Editing a nanobody against a Bacteroidota GNAT acetyltransferase

Our target was a GNAT family N-acetyltransferase from Bacteroidota, possibly just one domain of the protein. The site in question combined an exposed loop, a neighbouring helix bearing arginines, and nearby strands and loops. The binder was a nanobody of 113 residues.

Target sequence: METIKPLNNISFSSIFSAFNKAFEDYEMQLNKNELHTMLRRRGFVPELSFGAFENKKLIAFTFNGIGFYNNIKTAYDTGTGTLKEYRGQGLATKIFKHSIPFLKKANVTQYLLEVLQHNPKAVSVYKNLGFEVSREFNYFSKL

Starting nanobody: DVQLQASGGGSVQAGGSLRLSCVASQNIYSFMFMGWYRQVPGSQRERVALIPAGSMLYAGSVEGRFTISRDNAKNSIYLQMNNLKPEDSAVYYCRAGSRRSYWGQGTQVTVSS

Predicted structure:
Amino acid sequence: METIKPLNNISFSSIFSAFNKAFEDYEMQLNKNELHTMLRRRGFVPELSFGAFENKKLIAFTFNGIGFYNNIKTAYDTGTGTLKEYRGQGLATKIFKHSIPFLKKANVTQYLLEVLQHNPKAVSVYKNLGFEVSREFNYFSKL
Amino acid sequence: DVQLQASGGGSVQAGGSLRLSCVASQNIYSFMFMGWYRQVPGSQRERVALIPAGSMLYAGSVEGRFTISRDNAKNSIYLQMNNLKPEDSAVYYCRAGSRRSYWGQGTQVTVSS
Repeated sequence: METIKPLNNISFSSIFSAFNKAFEDYEMQLNKNELHTMLRRRGFVPELSFGAFENKKLIAFTFNGIGFYNNIKTAYDTGTGTLKEYRGQGLATKIFKHSIPFLKKANVTQYLLEVLQHNPKAVSVYKNLGFEVSREFNYFSKL
Repeated sequence: DVQLQASGGGSVQAGGSLRLSCVASQNIYSFMFMGWYRQVPGSQRERVALIPAGSMLYAGSVEGRFTISRDNAKNSIYLQMNNLKPEDSAVYYCRAGSRRSYWGQGTQVTVSS
């Protein structure tokens, strides 16, 4: 049974370990310094980013960056992953739904993410969550 | 099954600039990772620039001097190299893909002092 909670008390080494496992089947890998730099540049906020945990193991995550888009305080997905053995359980959707009250409490009123348009199942999932397609960023939603 | 063709290498004096190009045989819109690597004889390939999911990452030795970019309409990725140093001399390879990745054939960059 998984528990969903913020990442603000999770060490970066644990975050990197989960990231590395979630993308281990990709031939091109990020090293630890590359991930750290990427997250910093994308405005990663651990207290507004969320993970699913099973027995204290981080098994799925969404890294959120906070910034402004057209002068609107906006969260955007800077990385989403699920460990291979836990895929297909809707963990990404559960994490996102869990994050919404926290984002609203932080005065975030807009969420942006990019989904490749050739992936119709992913597009359908986000449309069912209230996302609208934007030609500039592929997708965004009002919270 | 994706072919990558790297070009734009050549000889230049220290302090000079070069722009490398890598043209893909198919649409690169869906690629999650694109990067440039370099190799001197007797050494392993070193990653010098990477675009993972829209961010740009660089090796420390080239930070501020090299810029990676992509042009989806031309199915191309680029490496702009400024203020070149003799230690930048190497064969440069592009690499791109998602779960599977593909390598371009190298292009030689030679920087004379």

Numbering runs sequentially along each chain, with no antibody scheme. All the structures and binding outcomes here were computed, and none was measured.

In the starting model, the binder's CDR1 and CDR3 met the target loop from D25 to L30, while CDR2 reached from that loop to the helix carrying E34, M38, R41 and R42. Framework residues R47 and E63 formed salt bridges with target E34 and R41, respectively. Each variant was built on, and compared with, the best design so far, which we will call the reference. Edits always refer to the binder.

1. We began with M32F/A53F. In CDR1, M32 had rested against target Y26, and in CDR2 the backbone of A53 had hydrogen-bonded to target R42. The pair was predicted to compromise binding, and was dropped. The variant had no reliable pose, so we could not read its contacts. Two rigid rings may have been hard to accommodate, but neither edit could be blamed individually.

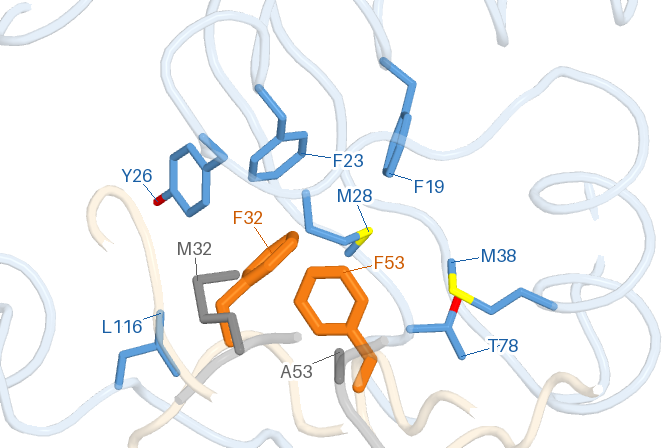
M32F and A53F near target F19, F23, Y26, M28 and M38, with old side chains in gray, new ones in orange and target residues in blue. Here and below, any dashes link polar atoms that lie close in one sampled model; the text follows the consensus of the predictions, so the two can differ.

2. S30W changed a CDR1 serine that only grazed target L116 and H118. With tryptophan installed, the nanobody was expected to be an inferior binder, and we kept the serine. Again, no dependable pose emerged. Perhaps the large indole did not fit at this edge of the site.

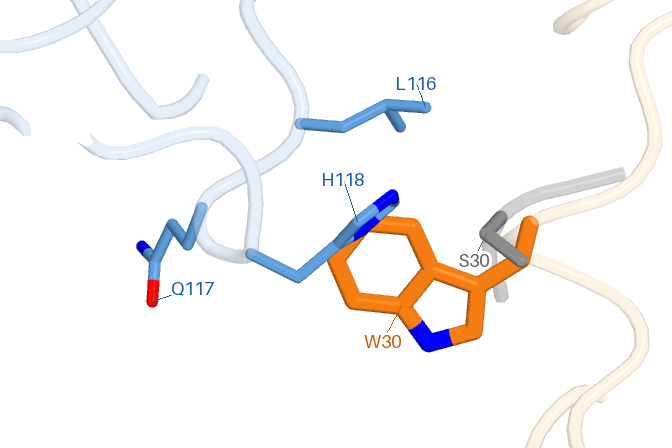
S30W, laid onto the earlier design's pose, beside target L116, Q117 and H118.

3. A53Y/S55A altered two CDR2 residues that hydrogen-bonded to target R42, A53 through its backbone and S55 through its side chain. Predicted binding strength was higher, and this variant became the reference. Y53 kept the backbone bond and lay against target F19 and M38, while A55 traded its hydrogen bond for packing on M38 and R42. More nonpolar contact plausibly suited this patch, though the credit belonged to the pair.

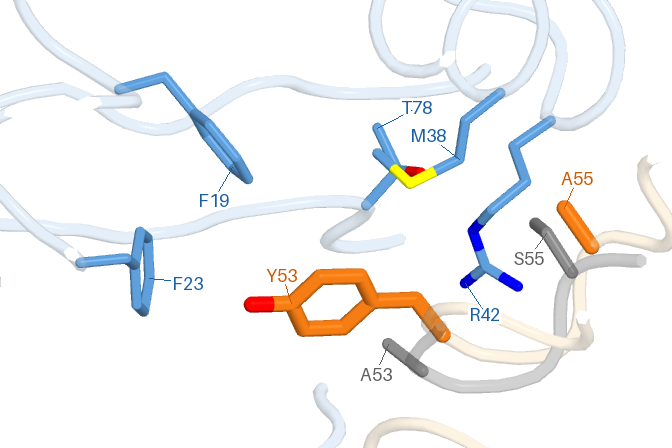
A53Y and S55A with target F19, F23, M38, R42 and T78.

4. P52F replaced a CDR2 proline that sat against target L30 and M38. In the model, this yielded a tighter binder, and the edit was carried forward. F52 held both contacts and also reached target F19 and M28. Binder L50 gained contact with M28, while F33, Y53 and R99 each gave up some packing. The ring probably filled a hydrophobic hollow that proline was too small to occupy.

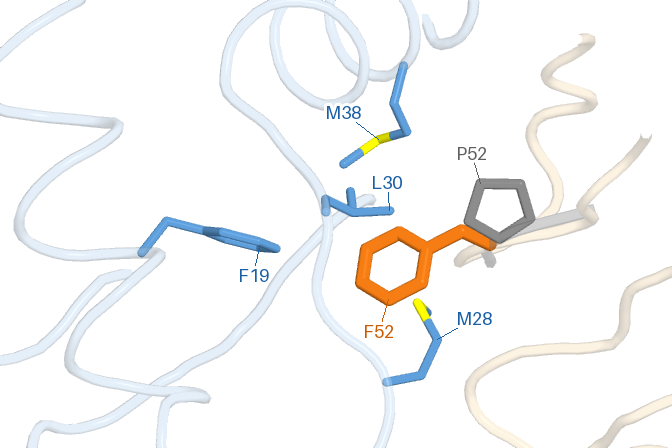
P52F among target F19, M28, L30 and M38.

5. Next came Y53D. In the current reference, the tyrosine lay on target T78 and G79 and hydrogen-bonded to the backbone of T80, while its own backbone held R42. Predicted binding moved in neither direction, so Y53 stayed. The aspartate kept the backbone bond and formed a salt bridge with R42, but it lost the strand contacts and came close to the like charge of target E114. These gains and losses may have cancelled.

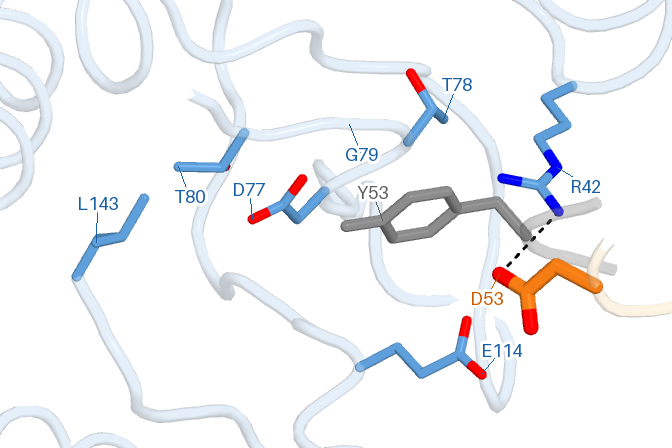
Y53D with target R42, D77, T78, G79, T80 and E114.

6. Y53A removed the same ring, which had touched target T78, G79 and T80. The edit appeared neutral in the prediction, and the reference was unchanged. Only the backbone bond to R42 remained. Tyrosine, aspartate and alanine all shared that bond, which suggested that, with F52 present, the side chain here mattered little.

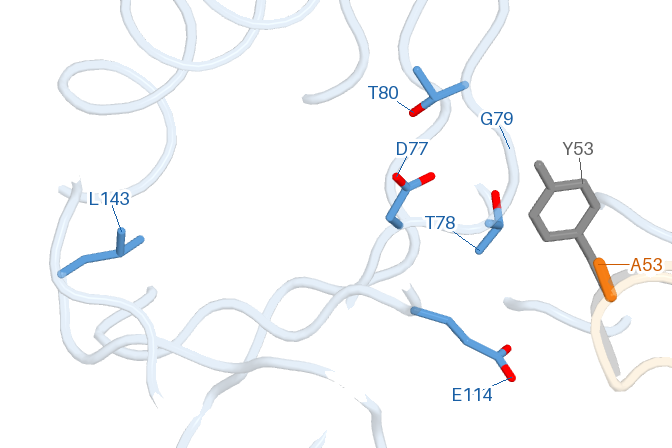
Y53A near target D77, T78, G79, T80 and E114.

7. S98L changed a CDR3 serine that just brushed target Y26. With leucine in place, the model gave an inferior binder, and we left the edit behind. L98 made no more than the same glancing contact, so the contacts did not explain the decline.

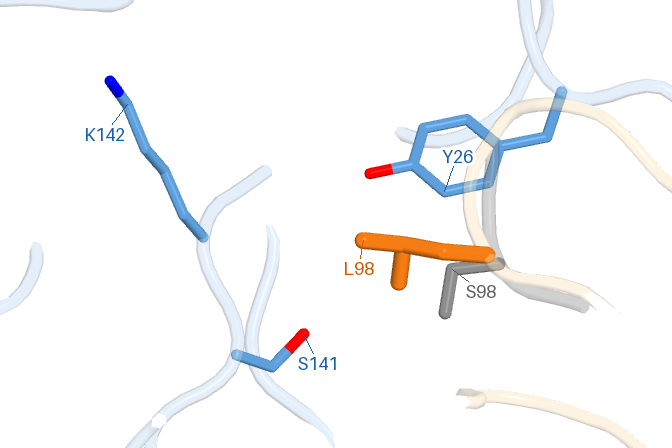
S98L near target Y26, S141 and K142.

8. L50T altered a CDR2 leucine that rested on target M28. Computed binding strength fell far below that of the reference, and L50 was retained. Threonine still touched M28, but binder R95 no longer did, while L57 picked up target L30. A shorter, more polar side chain probably made a poorer seat for the methionine. Keeping a contact did not guarantee keeping its quality.

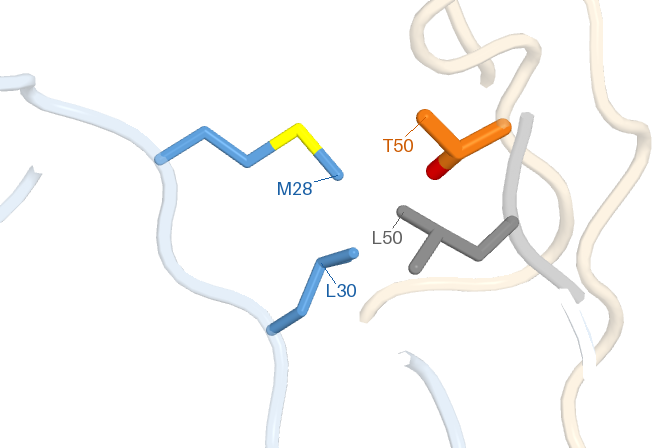
L50T beside target M28 and L30.

9. M56E changed a CDR2 residue whose backbone hydrogen-bonded to target R41. It yielded a binder predicted to be equivalent to the reference, and was not adopted. The backbone bond survived, and the glutamate found no salt bridge. The side chain seemed to take little part in the interface.

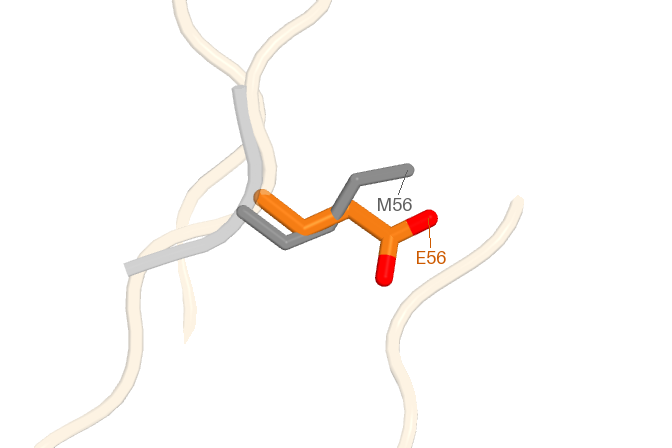
M56E, with no target residue close enough to be drawn.

10. S101Y replaced a CDR3 serine that hydrogen-bonded to target E27 through both its backbone and its side chain. Predicted binding went sharply downward, so the serine stayed. Y101 lay on target M28, and binder R95 gained a salt bridge with E27, but both of the serine's bonds disappeared. So did the backbone pairing of binder R99 with E27 and the contact of L50 with M28. The small hydroxyl side chain had probably helped hold CDR3 in register with the target loop.

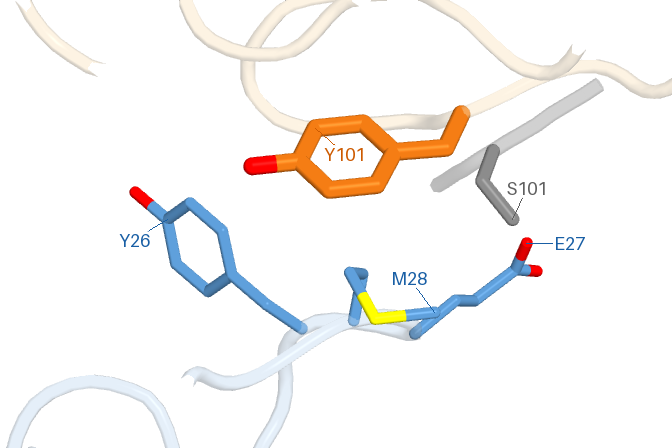
S101Y with target Y26, E27 and M28.

11. S30E returned to the CDR1 serine, which by now had no persistent contact with the target. The calculation showed essentially no effect on binding, and the reference stood. E30 only skimmed target L116. Set beside the earlier tryptophan, this suggested a peripheral position that could take a flexible polar residue more easily than a bulky ring.

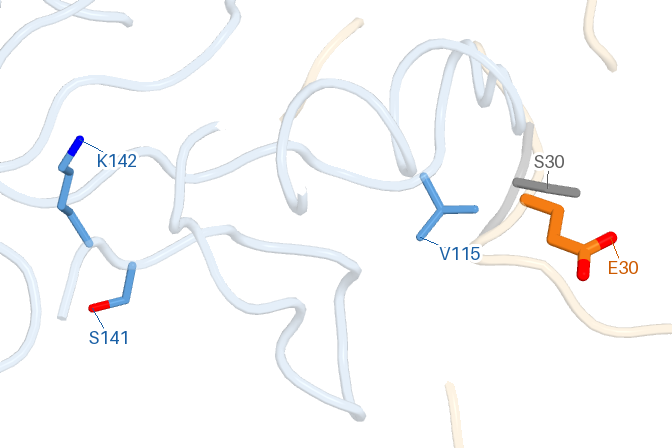
S30E near target V115, S141 and K142.

12. Y29W/R95V edited two loops together. In CDR1, Y29 lightly touched target Y139 and F140; in CDR3, R95 hydrogen-bonded to the backbone of target E27 and lay against M28. With both installed, the nanobody was predicted to be an inferior binder, and neither was kept. Both new residues lacked any lasting target contact. Losing the bond to E27 was a plausible cause, but this variant could not separate the two edits.

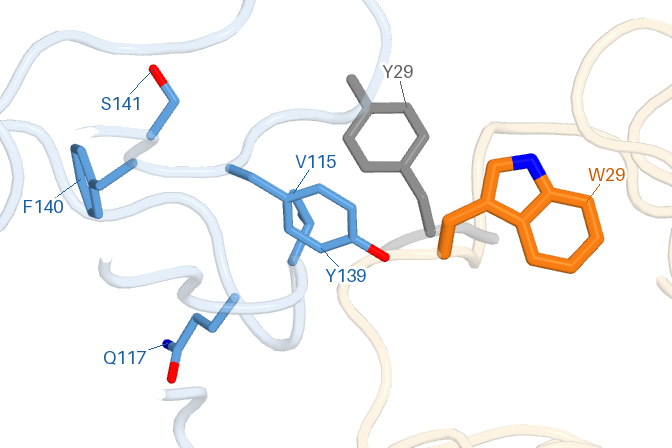
Y29W near target V115, Q117, Y139, F140 and S141.

13. L57K changed a CDR2 leucine that lay along the target helix, on E34, T37 and M38. Modelled binding strength was far lower, and we kept the leucine. No trustworthy pose was found for the variant. Although E34 might have looked like a partner for lysine, the position probably needed a nonpolar side chain, and a positive charge near target R41 may have added to the cost.

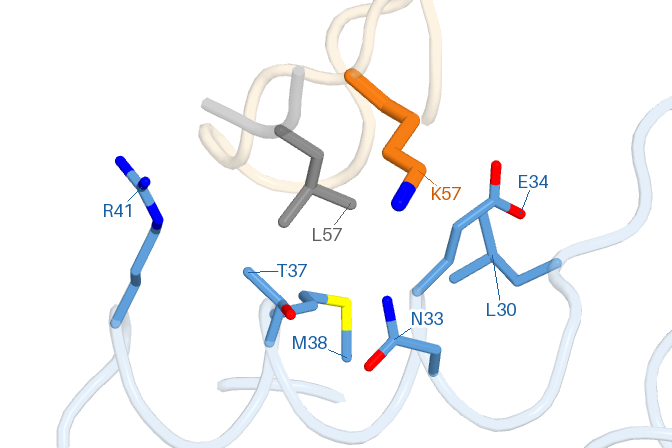
L57K with target L30, E34, T37, M38 and R41.

14. M32R replaced the CDR1 methionine, which now rested on target F23 and Y26. This gave a binder predicted to be tighter, and it became the reference. R32 stayed on Y26, reached target L116 and hydrogen-bonded to the backbone of E114. Elsewhere, binder F52 took up F23, Y53 regained M38, and R47 gained M28 as R95 lost it. Arginine probably suited the spot because its long stem could pack while its tip donated a hydrogen bond across the site.

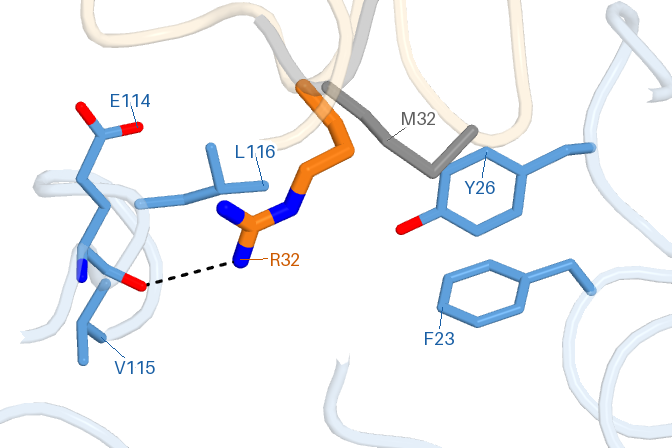
M32R with target F23, Y26, E114, V115 and L116.

15. R95I changed only the CDR3 arginine, whose remaining contact was its hydrogen bond to the backbone of target E27. The predicted direction of binding was downward, and R95 stayed. Isoleucine made no sustained contact, and the packing of binder R47 on M28 and Y53 on M38 lapsed, although S101 gained some on E27. As with valine, a short branched hydrocarbon could not supply the hydrogen bond, which likely accounted for the loss.

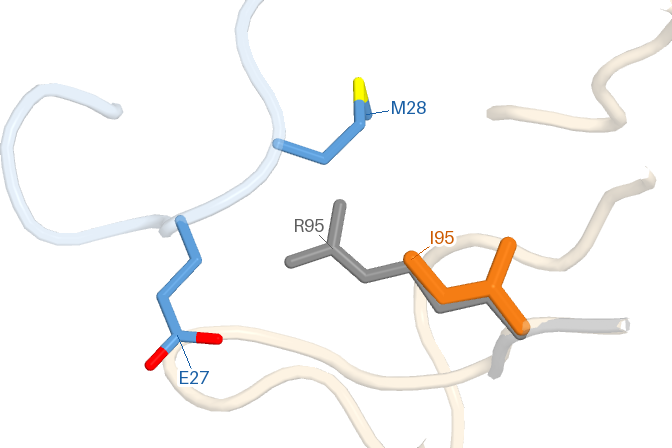
R95I near target E27 and M28.

16. R32Q replaced the arginine that spanned target Y26, L116 and the backbone of E114. The edit was predicted to weaken binding, so we kept R32. Glutamine touched only Y26, and binder F52 and Y53 both lost target F23. Polarity alone was apparently insufficient; the arginine's reach, and perhaps its charge, seemed to matter.

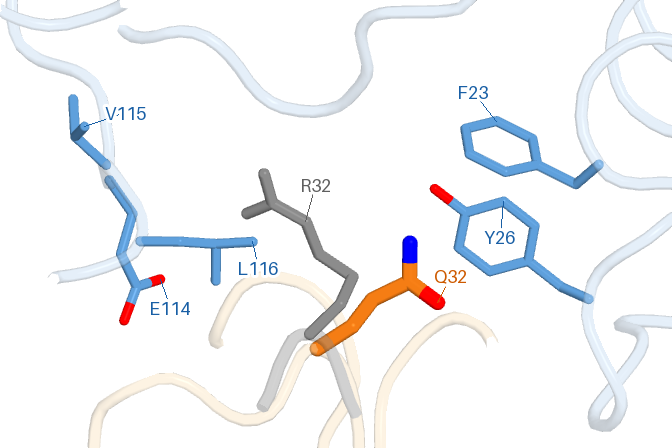
R32Q with target F23, Y26, E114, V115 and L116.

17. F33S changed a CDR1 phenylalanine that packed against target M28. With serine there, the model gave a far inferior binder, and F33 was retained. S33 hardly reached M28. Binder R95 moved onto that methionine, but R47 lost it, R32 lost L116, and F52 lost F23. The ring probably both covered M28 and supported the binder side chains around it.

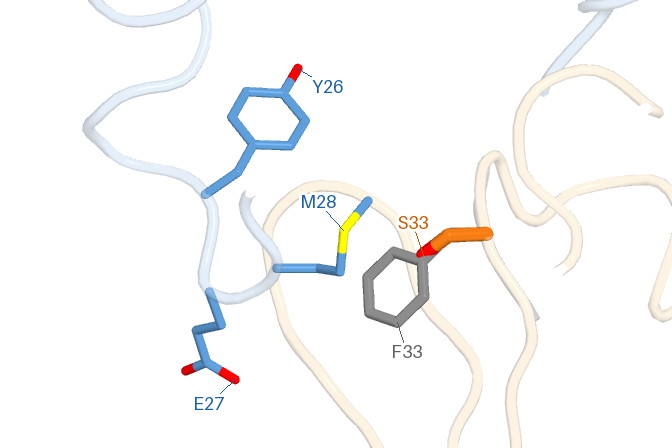
F33S beside target Y26, E27 and M28.

18. F31L/R95K paired a CDR1 position that grazed target L116 with the CDR3 arginine bonded to the backbone of target E27. Predicted binding strength was level with the reference, which stayed as it was. L31 still only brushed L116, and K95 preserved the bond to E27. Although the edits were not tested separately, this fitted the idea that position 95 needed a long hydrogen-bond donor.

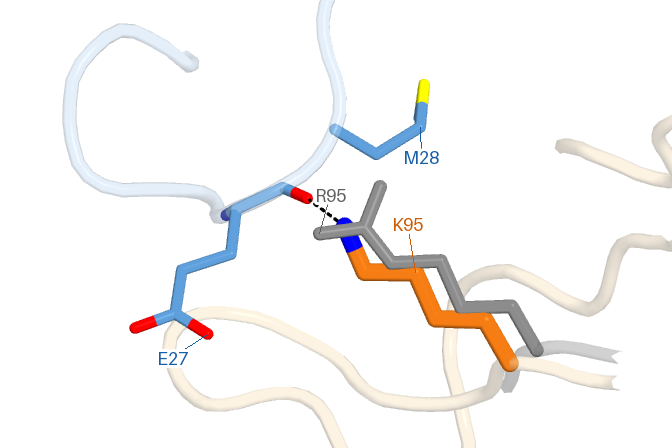
R95K near target E27 and M28.

The best design overall was therefore variant 14, carrying M32R/P52F/Y53 in place of A53/S55A, that is, four edits from the start. It was predicted to bind far better than the starting nanobody, and its interface was modelled with confidence. That model also showed binder R70 in a salt bridge with target E114, and binder Y29 hydrogen-bonded to the backbone of E136.

Final nanobody: DVQLQASGGGSVQAGGSLRLSCVASQNIYSFRFMGWYRQVPGSQRERVALIFYGAMLYAGSVEGRFTISRDNAKNSIYLQMNNLKPEDSAVYYCRAGSRRSYWGQGTQVTVSS

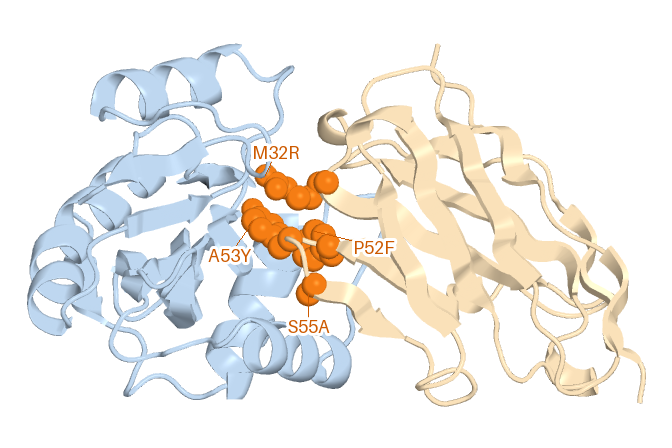
The whole final complex, with the target in pale blue, the binder in pale orange and side chains that differ from the start as orange spheres.

So what did this target want from a binder? The predictions favored substantial nonpolar side chains over the patch formed by target F19, F23, M28, L30 and M38. On the binder, that meant phenylalanine at 33 and 52 and leucine at 50 and 57. Small polar residues at 33 or 50, or lysine at 57, carried large predicted penalties.

Around that core, the predictions favored well-placed hydrogen bonds: serine at binder position 101 and arginine, or probably lysine, at 95 to hold target E27, and arginine at 32 to reach from Y26 to the backbone of E114. Positions 53 and 56 bonded to target R42 and R41 through their backbones and tolerated the side chains tried singly, while alanine at 55 was favored only as part of a pair. The changes to avoid, on these predictions, were glutamine at 32, short branched hydrophobic residues at 95, and added hydrophobic or aromatic bulk at 30, 98 and 101.